# Side-chain substitutions in a minibinder against Listeria ImmR

The target is the HTH-type transcriptional regulator ImmR from Listeria, or possibly one domain of it: MAKLSERLKFLREKKNWSKVQTAKYLGLKAPSTYGNWEYGLREPDLEMVAKIALLYGVSIDYLLGENDLPTYELLHHKTSPDISIYIEAICDKLKTQTDLFLGKKELSEATQEYLVESLHFSLKQAEKLNKL

The starting design is a 77-residue minibinder: SRDRHKGLNREERREVLDEWKERLKEARRRRGGEDREEDDREIDRYLDELFEELPEEYGEEEYDEVLDEMYDDFMNL

In silico complex, binder last:
């Protein structure tokens, strides 16, 4: 997997980690096991791909080349100092995405509407407080 | 405790390093790379960095186990 090798190197270098330290984080016995993946000489199995995804906070889709630029933005996205951006993003997700859960139960339409209205109200009130 | 398990001496480490460098270069050539001089330099750097870090990152007892695992990694390509 040429994309996997490139993305492993990219993610490690962004963290400023050595190949030895990365191998230790993954619980590998030797750094060559990891290094050979970066050089495309061998490939990790699915269980290890999942560990790598968890280590870097990226999707498996990104690691396997199924997802490009948006993954970089999601992973290393600069945090906005404007908190309203996050509140609006949550509201948009509630309005547009199906198959959401609250705990173990599927999110009801009534609960979704309640959350959206409550978040917008809270944001509006916070903006008023911040003007004082 | 002065006569056992200190790992490889410097000459032995150099011989192992040289053998592994050649093995990786052969494996890379089987994959059909064109820029072989640049590939060879990259392999040299890769292995030099690994060997430089080993004594600092692994204790003397772990060192031999790490080298055994690295041998398997490189010789079974």
């Amino acid at each position: 997997m040429a994309k996997l090798s490139e993305r492993l190197k990219f993610l490690r270098e962004k963290k400023n980690w050595s190949k030895v330290q990365t191998a230790k984080y993954l619980g590998l016995k030797a750094p060559s096991t990891y290094g050979n993946w970066e050089y495309g000489l061998r490939e990790p199995d699915l269980e290890m791909v999942a560990k790598i995804a968890l280590l870097y906070g990226v999707s498996i889709d990104y690691l396997l080349g199924e997802n490009d630029l948006p993954t970089y933005e999601l992973l290393h996205h600069k945090t906005s100092p404007d908190i309203s951006i996050y509140i609006e993003a949550i509201c948009d997700k509630l309005k547009t995405q199906t198959d959401l859960f609250l705990g173990k139960k599927e999110l009801s339409e009534a609960t979704q509407e309640y959350l959206v209205e409550s978040l917008h109200f809270s944001l509006k009130q916070a903006e008023k407080l911040n003007k004082l | 405790s002065r006569d056992r398990h200190k790992g490889l001496n410097r000459e032995e480490r150099r011989e192992v390093l040289d053998e592994w460098k050649e093995r990786l270069k052969e494996a890379r050539r089987r994959r059909g790379g064109e820029d072989r001089e640049e590939d060879d330099r990259e392999i040299d750097r890769y292995l030099d960095e690994l060997f430089e870090e080993l004594p600092e990152e692994y204790g003397e007892e772990e060192y031999d186990e790490v080298l055994d695992e690295m041998y398997d990694d490189f010789m079974n390509l």

The site spans short stretches of target helix and the loops between them. Target K19, V20 and K24 offer positive charge beside a small hydrophobic surface. Target P31, S32, T33 and N36 combine a nonpolar ring with hydrogen-bonding groups, while target Y39, L41 and R42 present larger side chains. The binder meets this surface with three helices.

All structures and binding outcomes described here are computational predictions rather than measurements. Each variant is made from, and compared with, the best design so far, called the incumbent.

## 1. Positions 57 and 69

Substituting E to N at position 57 and E to F at position 69 makes the modelled interaction much weaker. In the starting design, binder E57 on helix 2 lies against target V20 and engages target K24 through a salt bridge and a backbone hydrogen bond. Binder E69 on helix 3 rests on target K29.

The variant cannot be placed reliably on the target. Asparagine is shorter than glutamate and uncharged, so loss of the salt bridge is a plausible cause, although the phenylalanine may also contribute. The starting design remains the incumbent.

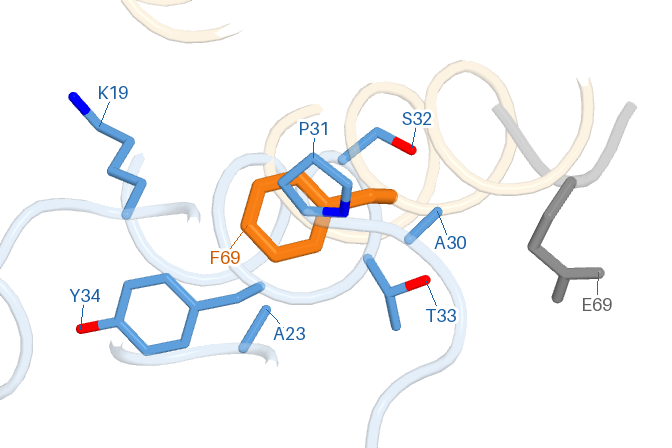
E to F at position 69, overlaid on the earlier pose near target A30, P31 and S32, with the old side chain in gray, the new one in orange and target residues in blue. Each close-up shows one of several predicted models, with close polar atoms joined by dashes; only those that persist from model to model count as bonds in the text.

## 2. Positions 69 and 76

With E to W at position 69 and N to D at position 76, the design is expected to be a stronger binder. Binder W69 lies against target K29, as the glutamate does, and binder D76 retains the backbone hydrogen bond to target R42. Elsewhere, binder E53 gains contact with target S18.

An indole offers a broad face to lysine's aliphatic chain, and aspartate adds negative charge near an arginine. Either could explain the gain, but their effects are not separated. Both substitutions pass into the new incumbent.

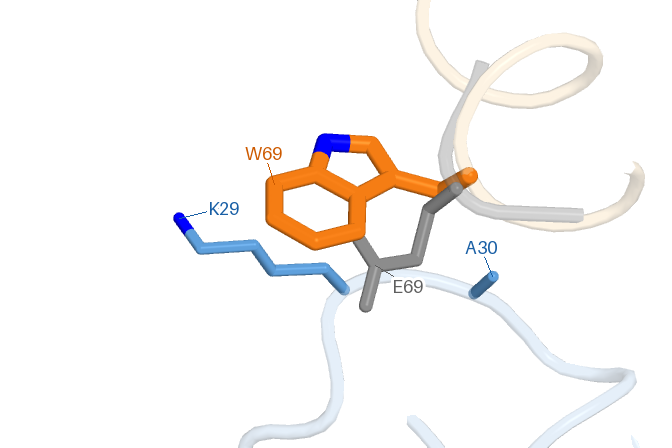
E to W at position 69, beside target K29 and A30.

## 3. Positions 31 and 53

This variant combines R to Y at position 31 with E to Y at position 53, and its modelled interaction is far weaker. In the incumbent, binder R31 on helix 1 touches target L41 and hydrogen-bonds to its backbone. Binder E53 on helix 2 contacts target S18 and V20 and hydrogen-bonds to the backbone of target K19 and V20.

No dependable binding geometry emerges with the tyrosines. Their rigid rings may be unable to reproduce the backbone bonds of the flexible, charged residues they replace. Neither is kept.

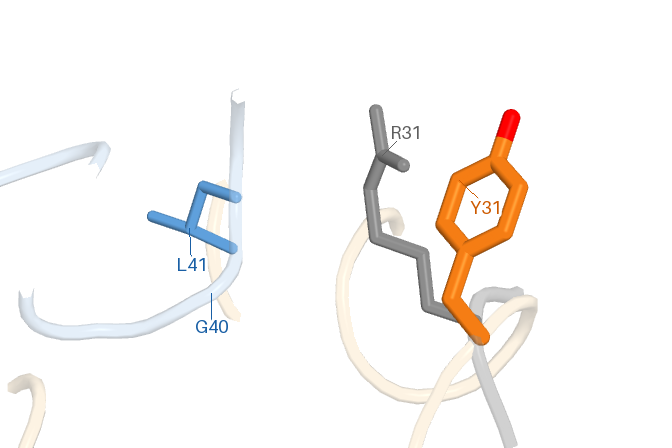
R to Y at position 31, superimposed on the earlier pose beside target G40 and L41.

## 4. Position 46

Changing Y to T at position 46 is expected to give a much weaker binder. Binder Y46, on helix 2, fits against target K19, G35 and Y39, and hydrogen-bonds to target N36 and to the backbone of target S32 and N36.

With threonine, the arrangement of the complex becomes uncertain. Threonine also carries a hydroxyl, but probably holds it too close to the helix to reach the same partners, and it has no ring to fill the space. Tyrosine stays.

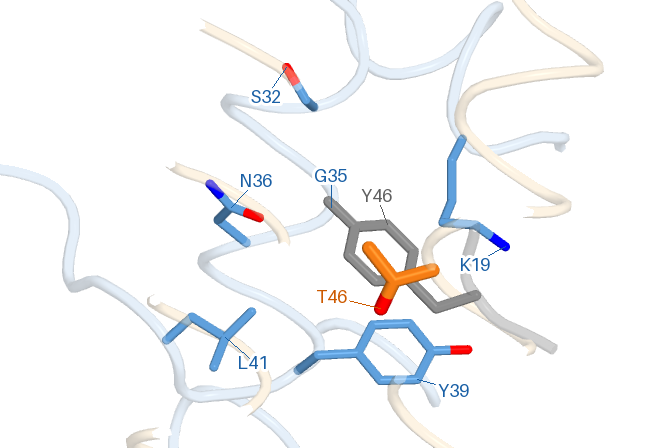
Y to T at position 46, laid onto the earlier pose among target K19, S32, G35, N36 and Y39.

## 5. Position 70

The substitution M to N at position 70 sharply weakens the modelled interaction. Binder M70 extends from helix 3 to target P31 and S32, whereas the variant has no well-defined placement. A flexible, nonpolar side chain suits the face of a proline ring, and a short polar amide would likely cover it poorly. The incumbent is unchanged.

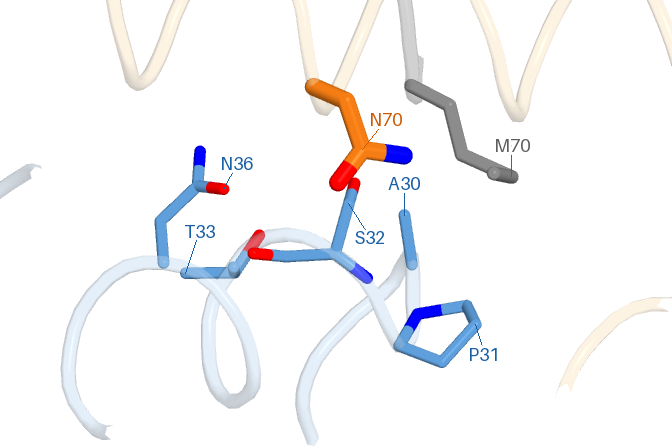
M to N at position 70, overlaid on the earlier pose near target P31, S32 and T33.

## 6. Position 42

With E to I at position 42, the modelled interaction gets much weaker. Binder E42 on helix 2 only grazes target Y39 in the incumbent, yet the variant cannot be docked with confidence. So marginal a contact does not explain so large an effect. A β-branched, hydrophobic residue may suit this part of the helix poorly, and the substitution is not carried forward.

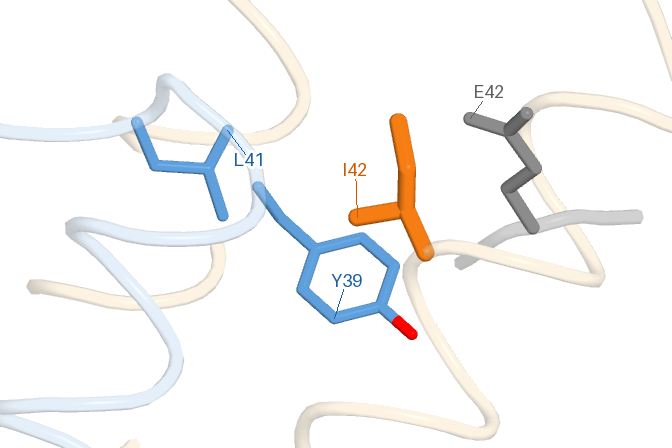
E to I at position 42, superimposed on the earlier pose beside target Y39 and L41.

## 7. Positions 24 and 54

Pairing L to E at position 24 with L to F at position 54 is expected to produce a far weaker binder. Both leucines meet nonpolar partners in the incumbent: binder L24 on helix 1 touches target L41, and binder L54 on helix 2 touches target P31.

The variant yields no reliable complex. Glutamate would bring charge to a hydrophobic contact, and phenylalanine could crowd the proline, but the result does not distinguish these possibilities. Both leucines are retained.

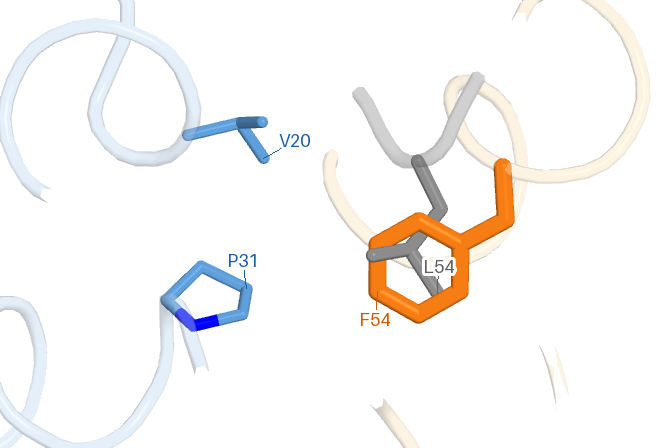
L to F at position 54, laid onto the earlier pose near target V20 and P31.

## 8. Positions 31 and 77

Here R to H at position 31 accompanies L to G at position 77, and the modelled interaction weakens greatly. In the incumbent, binder R31 contacts target L41 and bonds to its backbone, while the binder's terminal L77 rests against target L41 and R42.

The variant's position on the target is unresolved. Histidine lacks arginine's reach and glycine has no side chain, so either or both may leave target L41 less well covered. The incumbent stands.

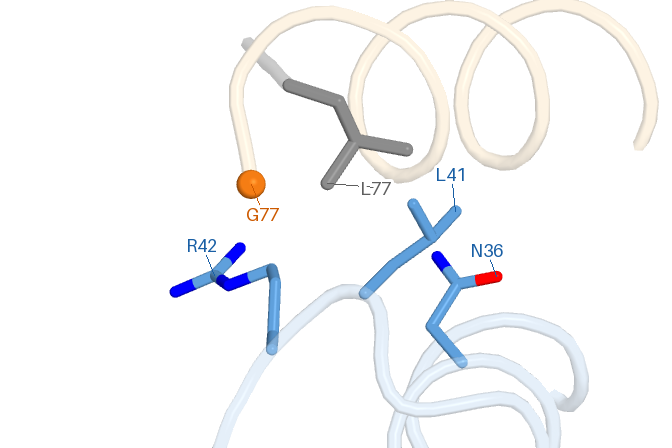
L to G at position 77, with target N36, L41 and R42.

## 9. Positions 28 and 66

After R to K at position 28 and V to I at position 66, the modelled interaction gets stronger. On helix 1, binder K28 preserves the arginine's hydrogen bond to the backbone of target Y39 and adds contact with target L41. On helix 3, binder V66 only skims target K29, A30 and P31, whereas I66 sits against the proline.

Both substitutions preserve chemical character while adding packing, which may account for the gain, though neither is tested alone. This variant becomes the incumbent.

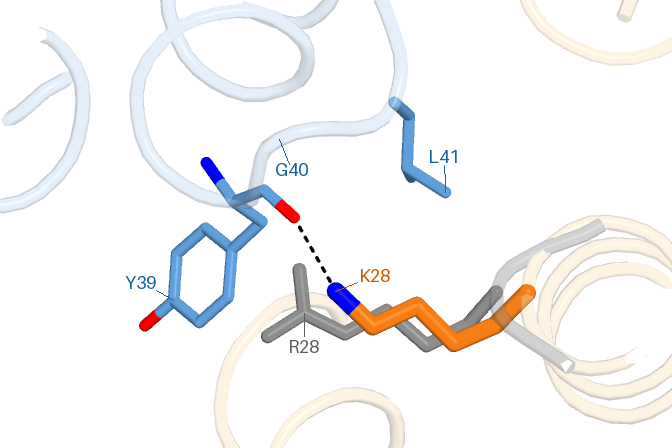
R to K at position 28, beside target Y39, G40 and L41.

## 10. Position 74

A variant carrying F to K at position 74 is expected to be a much weaker binder. Binder F74 on helix 3 lies over target S32 and N36, and with lysine no trustworthy binding mode is found. Although those target residues are polar, they appear to be better served by a flat ring than by a flexible chain whose charge is costly to bury. Phenylalanine remains.

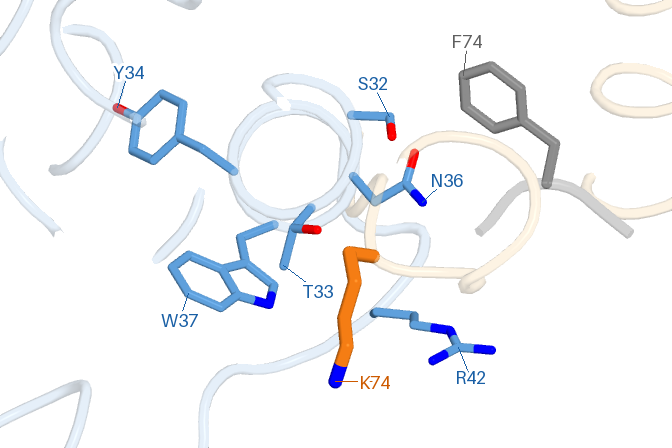
F to K at position 74, overlaid on the earlier pose near target S32, T33, N36 and R42.

## 11. Positions 24 and 53

Introducing L to F at position 24 and E to W at position 53 leaves the modelled interaction far weaker. In the incumbent, binder L24 touches target L41. Binder E53 contacts target S18 and V20, bonds to the backbone of target K19 and V20, and forms a salt bridge with that lysine.

The variant has no convincing orientation on the target. Tryptophan cannot replace a carboxylate as a charge partner or hydrogen-bond acceptor, which is one likely cost, and extra bulk at position 24 may be another. Both substitutions are dropped.

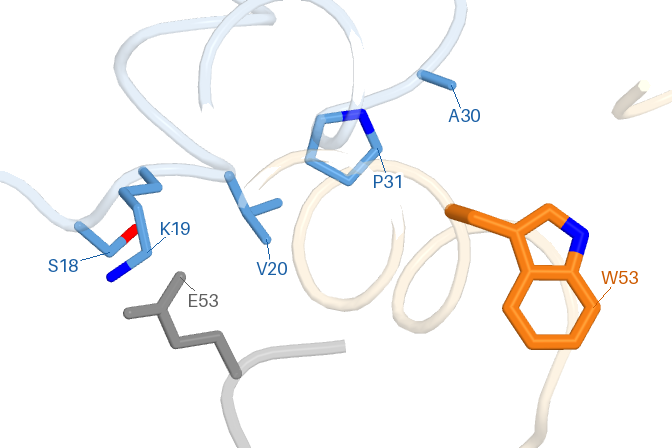
E to W at position 53, superimposed on the earlier pose beside target S18, K19 and V20.

## 12. Position 42

Substituting E to Q at position 42 is expected to make a stronger binder. Binder Q42 lies against target Y39, as E42 does in the incumbent. Elsewhere, binder Y46 gains contact with target L41, while binder E57 loses its backbone hydrogen bond to target K24.

The unchanged local contact does not itself explain the gain. Together with the isoleucine result, it suggests that this position favors a polar side chain of glutamate's shape without the charge. Q42 joins the incumbent.

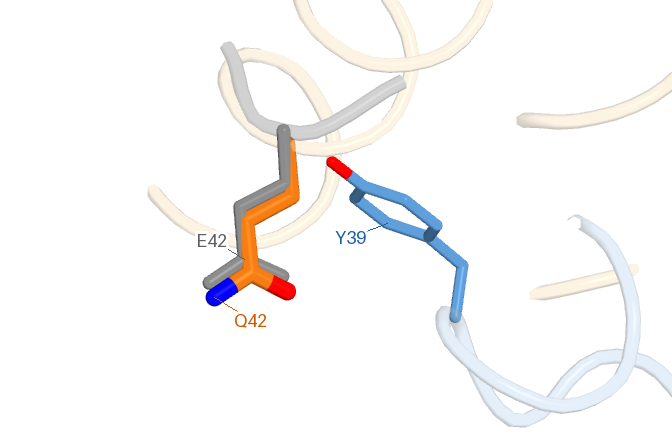
E to Q at position 42, beside target Y39.

## 13. Position 43

The change of I to V at position 43 makes the modelled interaction much weaker. Binder I43 on helix 2 touches target L41, whereas V43 touches target Y39 instead. Binder K28 loses both its hydrogen bond to the backbone of target Y39 and its contact with target L41, and binder R31 loses a salt bridge to target E43.

Shortening this side chain by one carbon seems to disturb the packing around target L41, with consequences for helix 1. Isoleucine is kept.

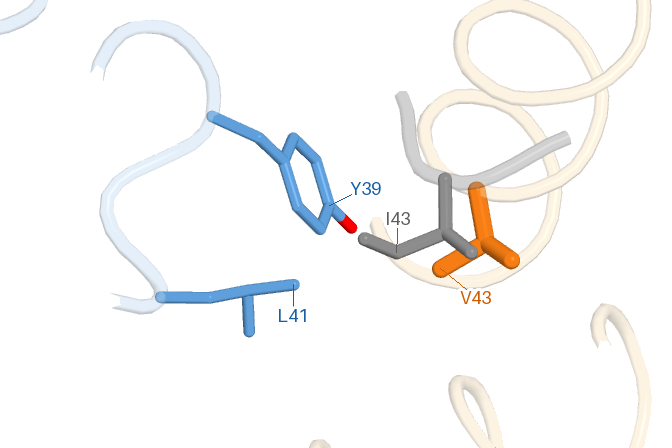
I to V at position 43, with target Y39 and L41.

## 14. Position 17

With L to K at position 17, the design is expected to be a weaker binder. Neither residue makes persistent contact with the target from this helix 1 position. Nevertheless, binder K28 loses its hydrogen bond to the backbone of target Y39, binder R31 its salt bridge to target E43, and binder L50 its contact with target K19.

The effect is presumably indirect, perhaps because the new charge alters how the binder's helices fit together. The incumbent keeps L17.

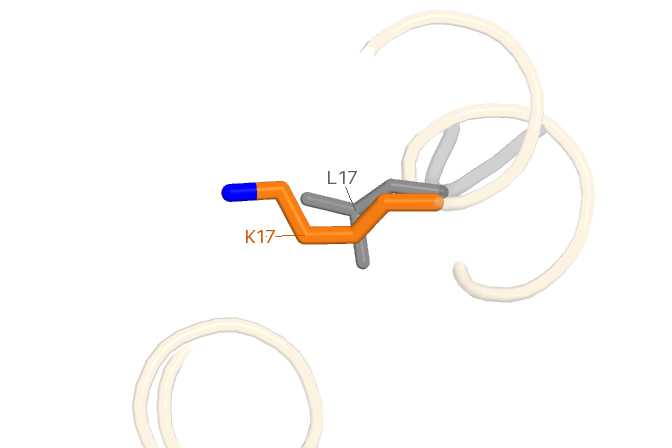
L to K at position 17, with no target residue near enough to be drawn.

## 15. Position 20

Following W to F at position 20, the modelled interaction gets far weaker. Binder W20 on helix 1 has no consistent contact with the target, yet the variant lacks a reliable bound arrangement. Interface contacts offer no explanation, although the larger ring may help support the binder's own fold. Tryptophan is retained.

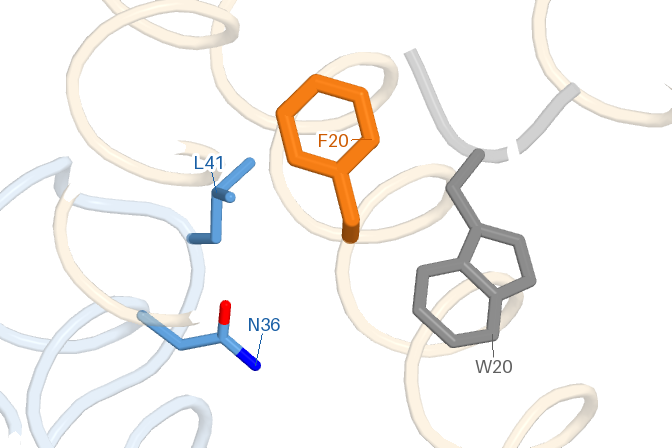
W to F at position 20, laid onto the earlier pose with target N36 and L41.

## 16. Positions 43 and 77

Combining I to L at position 43 with L to F at position 77 is expected to give a much weaker binder. In the incumbent, binder I43 and L77 both meet target L41, and L77 also touches target R42.

The variant cannot be positioned with any certainty. Both replacements are hydrophobic, which suggests that shape matters at one or both positions. Neither is adopted.

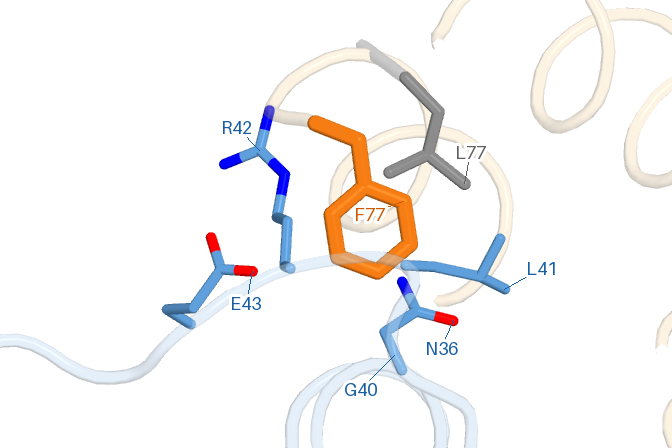
L to F at position 77, overlaid on the earlier pose near target L41, R42 and E43.

## The resulting design

The best design overall is variant 12: SRDRHKGLNREERREVLDEWKERLKEAKRRRGGEDREEDDRQIDRYLDELFEELPEEYGEEEYDEILDWMYDDFMDL

It carries R to K at position 28, E to Q at position 42, V to I at position 66, E to W at position 69 and N to D at position 76. Its interface is predicted with confidence, and it is expected to be a much stronger binder than the starting design.

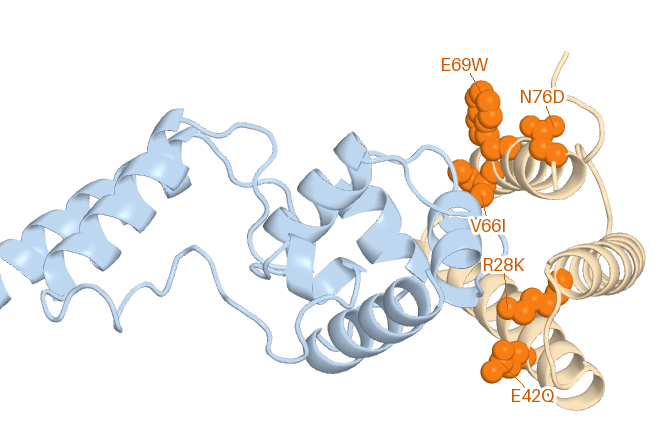
The whole final complex, with the target in pale blue, the binder in pale orange and side chains that differ from the start as orange spheres.

## What the target asks of a binder

Around target Y39 and L41, the predictions favor closely fitted aliphatic side chains at binder positions 24, 43 and 77, with the clearest evidence for isoleucine at 43. Beside them, the long basic side chains of binder K28 and R31 reach the target backbone, and R31 also pairs with target E43. Neutral, polar glutamine is the preferred residue tried at binder position 42.

Across target P31 to N36, the predictions favor aromatic rings at binder positions 46 and 74 and a flexible nonpolar chain at 70, each supported by a single substitution. Binder D73 supplies hydrogen bonds to target S32 and T33, though its contribution is untested. Binder I66, W69 and D76, like K28, are favored only as members of pairs. Near target K19 and K24, the favored design presents carboxylates at binder positions 49, 53 and 57, although 49 is never varied and the others never alone.

The predictions argue against shortening the central packing residues, making nonpolar contacts polar or charged, and exchanging salt-bridging residues for aromatic ones. They also favor preserving binder L17 and W20, which appear to support the interface without steadily touching the target.